Scientist: The target is a DUF304 domain-containing protein from Rufibacter: MLHYKTDLRALKKKELKNLWFFVPFYGLLPAIDFLFKTDLVWDSYYFVVGALSLASLVDLYSKRRLHQLVFDTQRAEIIIETNTFENLLKRQTLPFRETNLQVSRPVTIFQLKETPLTLTFYHRRKEVLKINNHKDGLPPETLEEIREKVLAYCSPNLAN

The starting minibinder is: SLAIDIRYAAARHLLSMLEEAKDDPKKRIVVALHMIPVFIQMAYQAQYNGEDSPETKELIRRMKDAIEEVFS

Co-folded model of the target and the binder:
Amino acid sequence: MLHYKTDLRALKKKELKNLWFFVPFYGLLPAIDFLFKTDLVWDSYYFVVGALSLASLVDLYSKRRLHQLVFDTQRAEIIIETNTFENLLKRQTLPFRETNLQVSRPVTIFQLKETPLTLTFYHRRKEVLKINNHKDGLPPETLEEIREKVLAYCSPNLAN
Amino acid sequence: SLAIDIRYAAARHLLSMLEEAKDDPKKRIVVALHMIPVFIQMAYQAQYNGEDSPETKELIRRMKDAIEEVFS
């Protein structure tokens, strides 16, 4: 039985830290609007700030992140545990025979860092899990190992 | 998801405001500056968190082109 765990406390700290990137914009935009006398505070600033803040809160409280991935070779099943930062654990089980993997690297928009390897798990052609280094805090070597185990235990003929 | 839809609404609103302001250079600059943090959040989510649907990529492209046009 193979176990792959993530550190959700570290992920929470990282996501909260990333929110600080937007704080300067919340002060800078109304200052620019005032300086240019464009009078956009209601039409753009409050709408933009509201939308970005609400989207970030929705992501923070409701997005599921991988907690644990288990390859149960005796039962031929993948056990997926996901959690929110509010500790709403969910477990689901995928038979090896019905599991397909798609491997991707997302399009590079910012050239400051390499785009992480992304693994997408499908059950009966429906996406059930998407994991990568950034979102789930998995080292690249761990993602490669997970990729190899899925290829070894699950049928590659069901990838379509 | 709800967060993606909220970001889409912000992006589309700002793109619409930029088209409405096509004859006002100061307003175009200010709207483009408001667009930058929306563009950055959507691009970050697409590149690093896997939110890279065709619709998301198209909105990111439209915002990038609009920002570049204003500041060219």

Colleague: All structures and binding changes here are computed predictions, not lab measurements.

Scientist: How does the binder mutant V30A with Q41N compare with the starting design?

Colleague: It outperforms it in predicted affinity and becomes the running best. In binder helix 2, Ala30 keeps target Thr38 but gives up Phe36 and Leu40, while Asn41 keeps target Leu52 and trades Phe22 for Phe21. These contacts don't readily explain the gain.

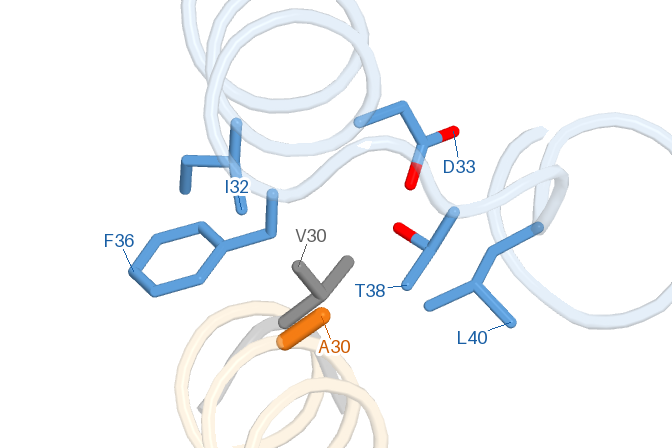
V30A near target Phe36, Thr38 and Leu40, with the old side chain gray, the new one orange and target residues blue. These views use one predicted model apiece and draw its polar contacts as dashes; the text counts only contacts that most of the models share.

Scientist: Is K26F with Y48T a help, a hindrance or neither?

Colleague: A predicted hindrance, so both are dropped. In helix 2, Phe26 rests on target Phe36, which lysine only grazes. Thr48 keeps target Asn132, His134 and Lys135 but loses Lys14 and Glu15, suggesting that tyrosine's reach matters.

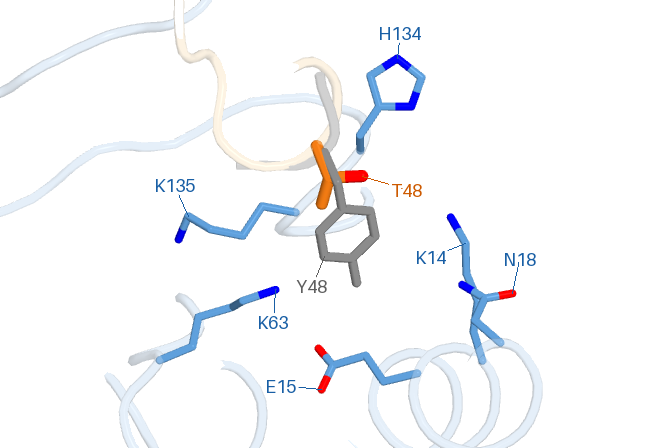
Y48T beside target Lys14, Glu15, His134 and Lys135.

Scientist: Does H13Y with H34L lose affinity?

Colleague: No, it gains predicted affinity, and both edits stay. In helix 1, Tyr13 still lies against target Phe47 and swaps a hydrogen bond to Asp43's backbone for one to Ser44. Binder Leu34 keeps target Leu40, Ser44 and Tyr45, losing Leu29. Leucine may suit this largely nonpolar patch better than histidine, though either edit could be responsible.

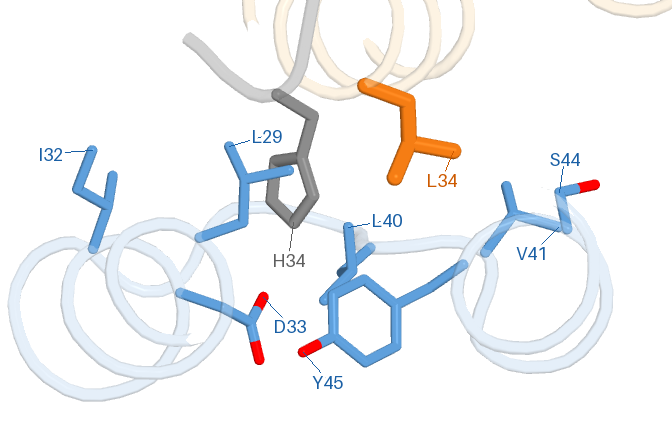
H34L among target Leu29, Leu40, Ser44 and Tyr45.

Scientist: Does I4N with L33Q make the binder stickier?

Colleague: Yes, stickier as modelled, making this the running best. Binder position 4 has no lasting target contact before or after. Leu33 sits against target Thr38, whereas Gln33 only brushes Thr38 and Leu29. The contacts leave this improvement unexplained.

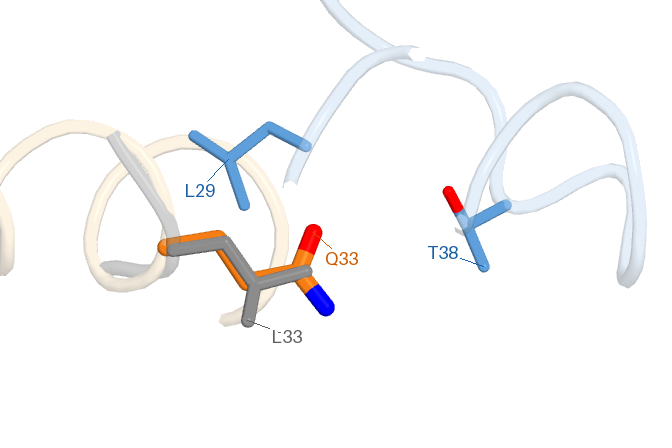
L33Q near target Leu29 and Thr38.

Scientist: Is L34V with N49S worth pursuing?

Colleague: No, it is predicted to bind far worse. Val34 keeps target Tyr45 but trades Ser44 for Val48. At the end of helix 2, Ser49 loses asparagine's hydrogen bond to target Lys63. Either shorter side chain may fall short of a useful partner.

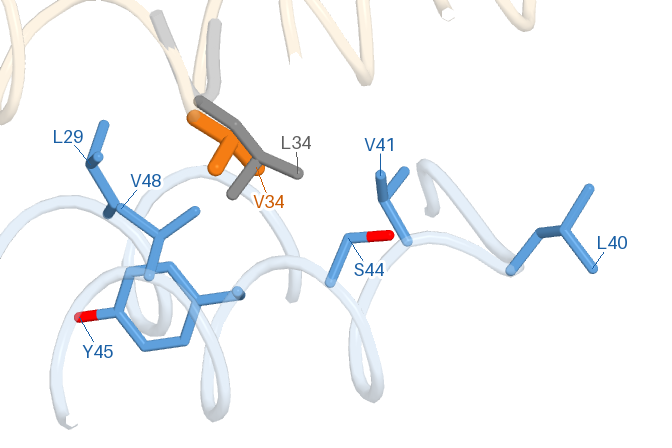
L34V beside target Ser44, Tyr45 and Val48.

Scientist: State whether I6A with Q47Y is favourable or unfavourable.

Colleague: Neither; the prediction looks neutral, so the running best stands. In helix 1, Ala6 only skims target Ala51, Leu54 and Ala55, where isoleucine nestles. In helix 2, Tyr47 keeps target Thr108 and adds a hydrogen bond to His134. A loss and a gain may cancel.

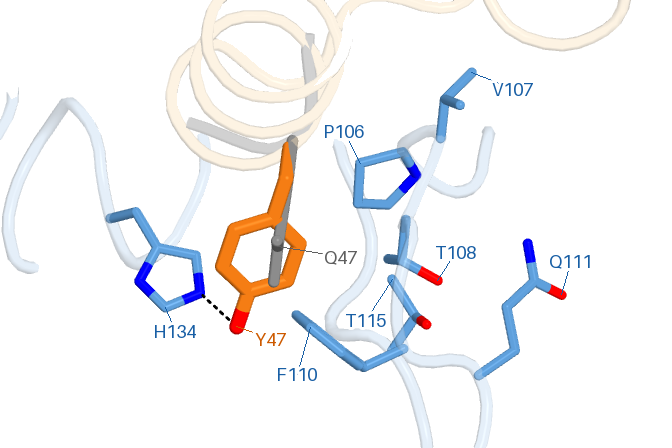
Q47Y near target Thr108 and His134.

Scientist: How does R7A with Q47L compare with the running best?

Colleague: It falls far short in predicted affinity. In helix 1, Arg7 lies on target Ala55 and forms a salt bridge with Asp59; alanine does neither. Leu47 leaves target Thr108 for Leu112, Pro116 and His134. The lost charge pair is a plausible cause, though not isolated here.

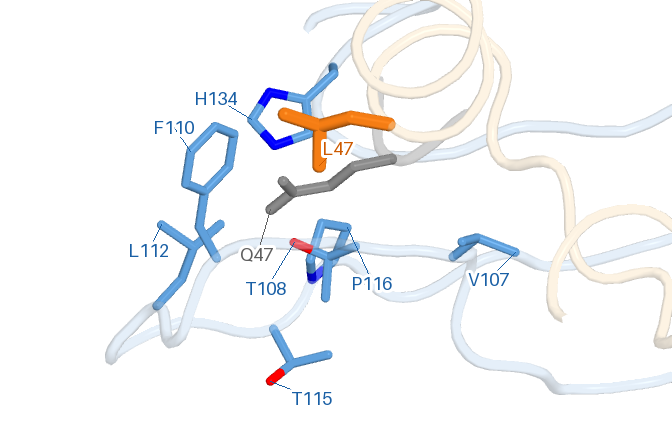
Q47L among target Thr108, Leu112, Pro116 and His134.

Scientist: What is your verdict on M17N with F39L: help, hindrance or neither?

Colleague: Neither, really, by prediction, so they aren't kept. In helix 1, Asn17 loosens methionine's contact with target Ser44, while in helix 2, Leu39 meets target Ile109 more fully than phenylalanine. These changes may be minor or offsetting.

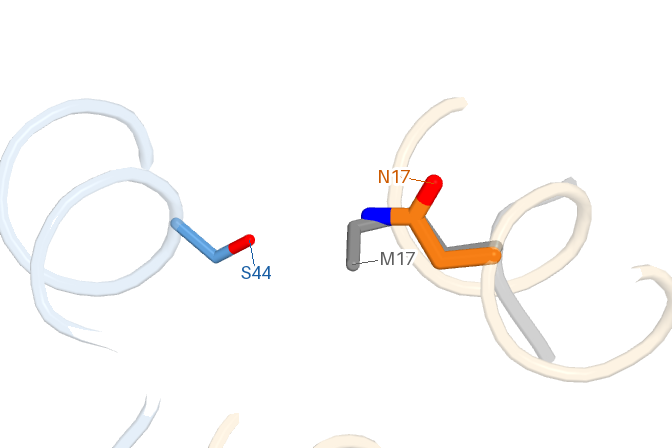
M17N beside target Ser44.

Scientist: Does R7K with Y48Q lose affinity?

Colleague: Yes, the predicted loss is large. Lys7 keeps target Ala55 but not the Asp59 salt bridge, so positive charge alone seems insufficient for that pairing. Gln48 keeps target His134, loses Lys14, and moves its backbone hydrogen bond from Asn132 to Lys135. Both edits may contribute.

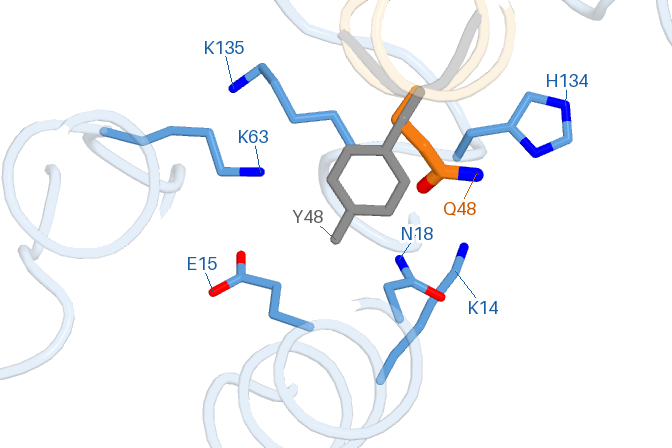
Y48Q near target Lys14, His134 and Lys135.

Scientist: Does I6T with R7K make the binder stickier?

Colleague: No, far less sticky as modelled. Thr6 keeps target Ala51 and Ala55 but loses Leu54, Lys7 leaves target Ala55 and Asp59, and the binder shifts position. Since alanine at position 6 is tolerated alongside Q47Y, losing arginine seems the likelier cause.

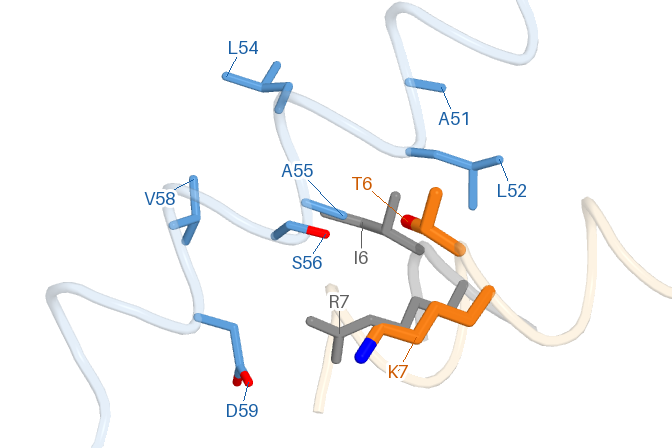
I6T and R7K facing target Ala51, Leu54, Ala55 and Asp59.

Scientist: Is M17Q with F39L worth pursuing?

Colleague: Not for binding, which is predicted to be about unchanged. Gln17 has less contact with target Ser44 than methionine, and Leu39 loses phenylalanine's faint touch on target Ile109. Neither position appears to carry much of the interface.

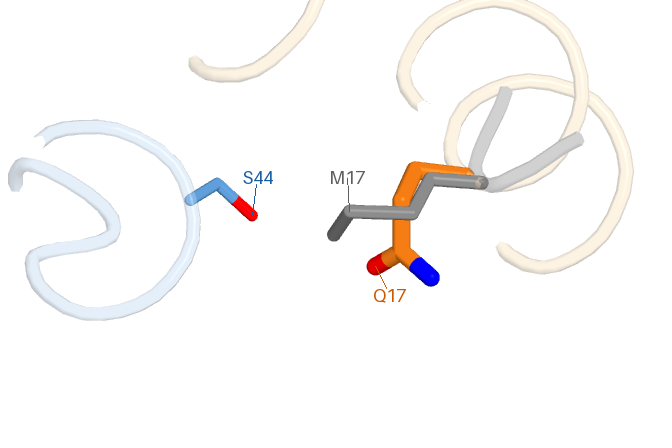
M17Q beside target Ser44.

Scientist: State whether L34F with I40L is favourable or unfavourable.

Colleague: Strongly unfavourable in the prediction. Phe34 keeps target Tyr45 and exchanges Ser44 for Leu29 and Val48. Leu40, also in helix 2, keeps target Phe110 but loses Phe25. Binder Val38 and Asn41 come off target Val48 and Leu52 respectively, so the bulky ring may disturb nearby packing.

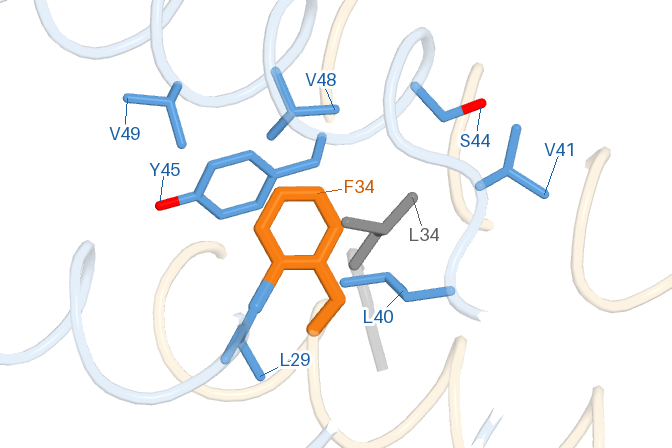
L34F among target Leu29, Ser44, Tyr45 and Val48.

Scientist: How does P37L with I40V compare with the running best?

Colleague: It outperforms it in predicted affinity and takes its place. Pro37 reaches only target Leu29, whereas Leu37 also meets target Phe25, Tyr26 and Tyr45. Val40 keeps target Phe25 but loses Phe110, and binder Asn41 gains a hydrogen bond to target Tyr26. Leucine plausibly fills an aromatic pocket, and removing proline may steady helix 2, though the edits' effects aren't separated.

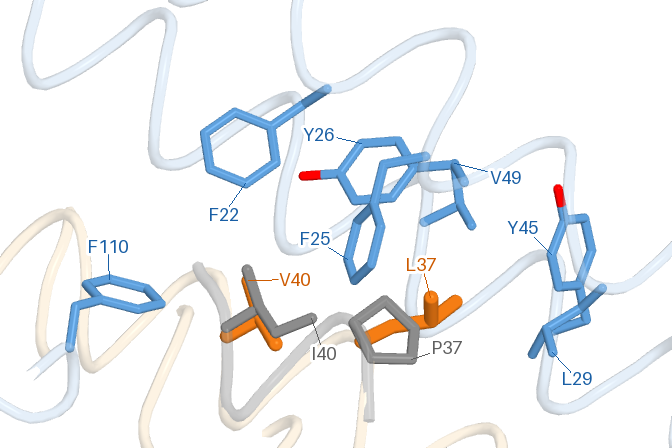
P37L and I40V near target Phe25, Tyr26, Leu29, Tyr45 and Phe110.

Scientist: Is L37V with Y48T a help, a hindrance or neither?

Colleague: A computed hindrance. Val37 loses target Tyr45. Thr48 gives up tyrosine's contacts with target Lys14 and Glu15 and its backbone hydrogen bonds to Asn132 and Lys135, and only grazes His134. Both replacements seem too small for their sites.

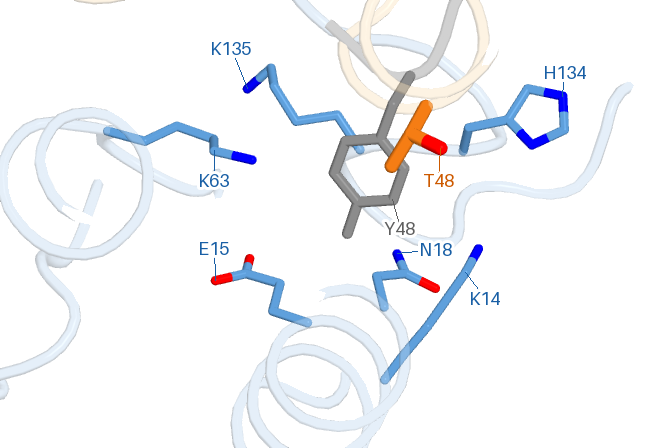
Y48T near target Lys14, Glu15, His134 and Lys135.

Scientist: Does Q47I with Y48K lose affinity?

Colleague: Yes, predicted affinity drops. Ile47 rests on target Thr108, as glutamine does. Lys48 gains a salt bridge with target Glu15 but loses Lys14, His134 and Lys135, suggesting that a charge pair doesn't replace the ring's broad contact.

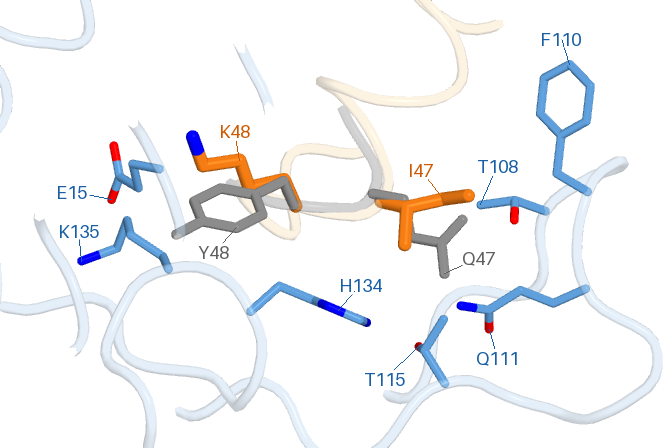
Y48K and Q47I near target Glu15, Thr108, His134 and Lys135.

Scientist: Does Y44R with E51R make the binder stickier?

Colleague: No, less sticky as modelled. In helix 2, Arg44 preserves the hydrogen bond to target Asn18 and contact with Phe22, but trades Phe110 for Phe21. Binder loop position 51 scarcely meets the target either way, yet neighbouring Asp52 loses its salt bridge to target Lys130. Added positive charge may be unwelcome near the target's lysines.

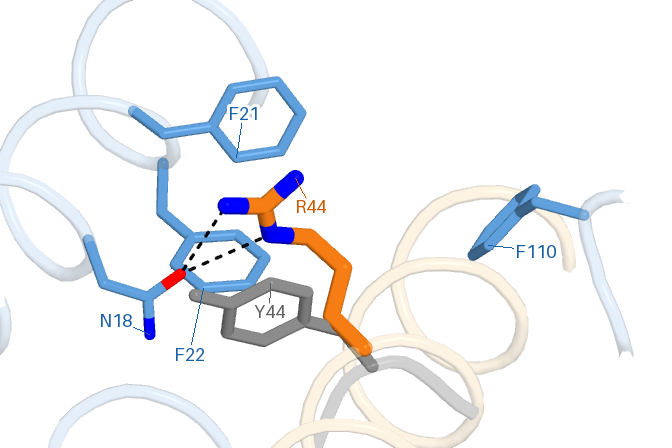
Y44R among target Asn18, Phe21, Phe22 and Phe110.

Scientist: Which design is best overall?

Colleague: The one carrying I4N, H13Y, V30A, L33Q, H34L, P37L, I40V and Q41N. It is predicted to bind far better than the start, with a confidently modelled interface.

Its sequence is: SLANDIRYAAARYLLSMLEEAKDDPKKRIAVAQLMILVFVNMAYQAQYNGEDSPETKELIRRMKDAIEEVFS

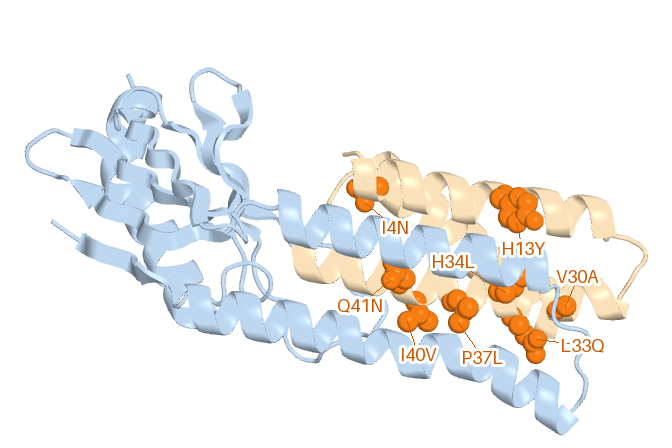
The final complex, with the target pale blue, the binder pale orange and side chains that differ from the start as orange spheres.

Scientist: What does this target want from a binder?

Colleague: Because the edits come in pairs, individual preferences are inferred. On binder helix 1, the predictions favour Arg7 pairing with target Asp59, and Tyr13 against target Ser44 and Phe47. On helix 2, they favour medium-sized nonpolar side chains: Leu34 against target Ser44 and Tyr45, and Leu37 among target Phe25, Tyr26, Leu29 and Tyr45. Further along, they favour aromatic rings with polar tips: Tyr44 by target Asn18, Phe22 and Phe110, and Tyr48 spanning target Lys14, Glu15, His134 and Lys135.

Binder positions 17 and 39 look tolerant. The predictions argue against replacing Arg7, even with lysine, putting valine or phenylalanine at 34, shortening Leu37, removing the ring at 48, or placing arginines at 44 and 51 together.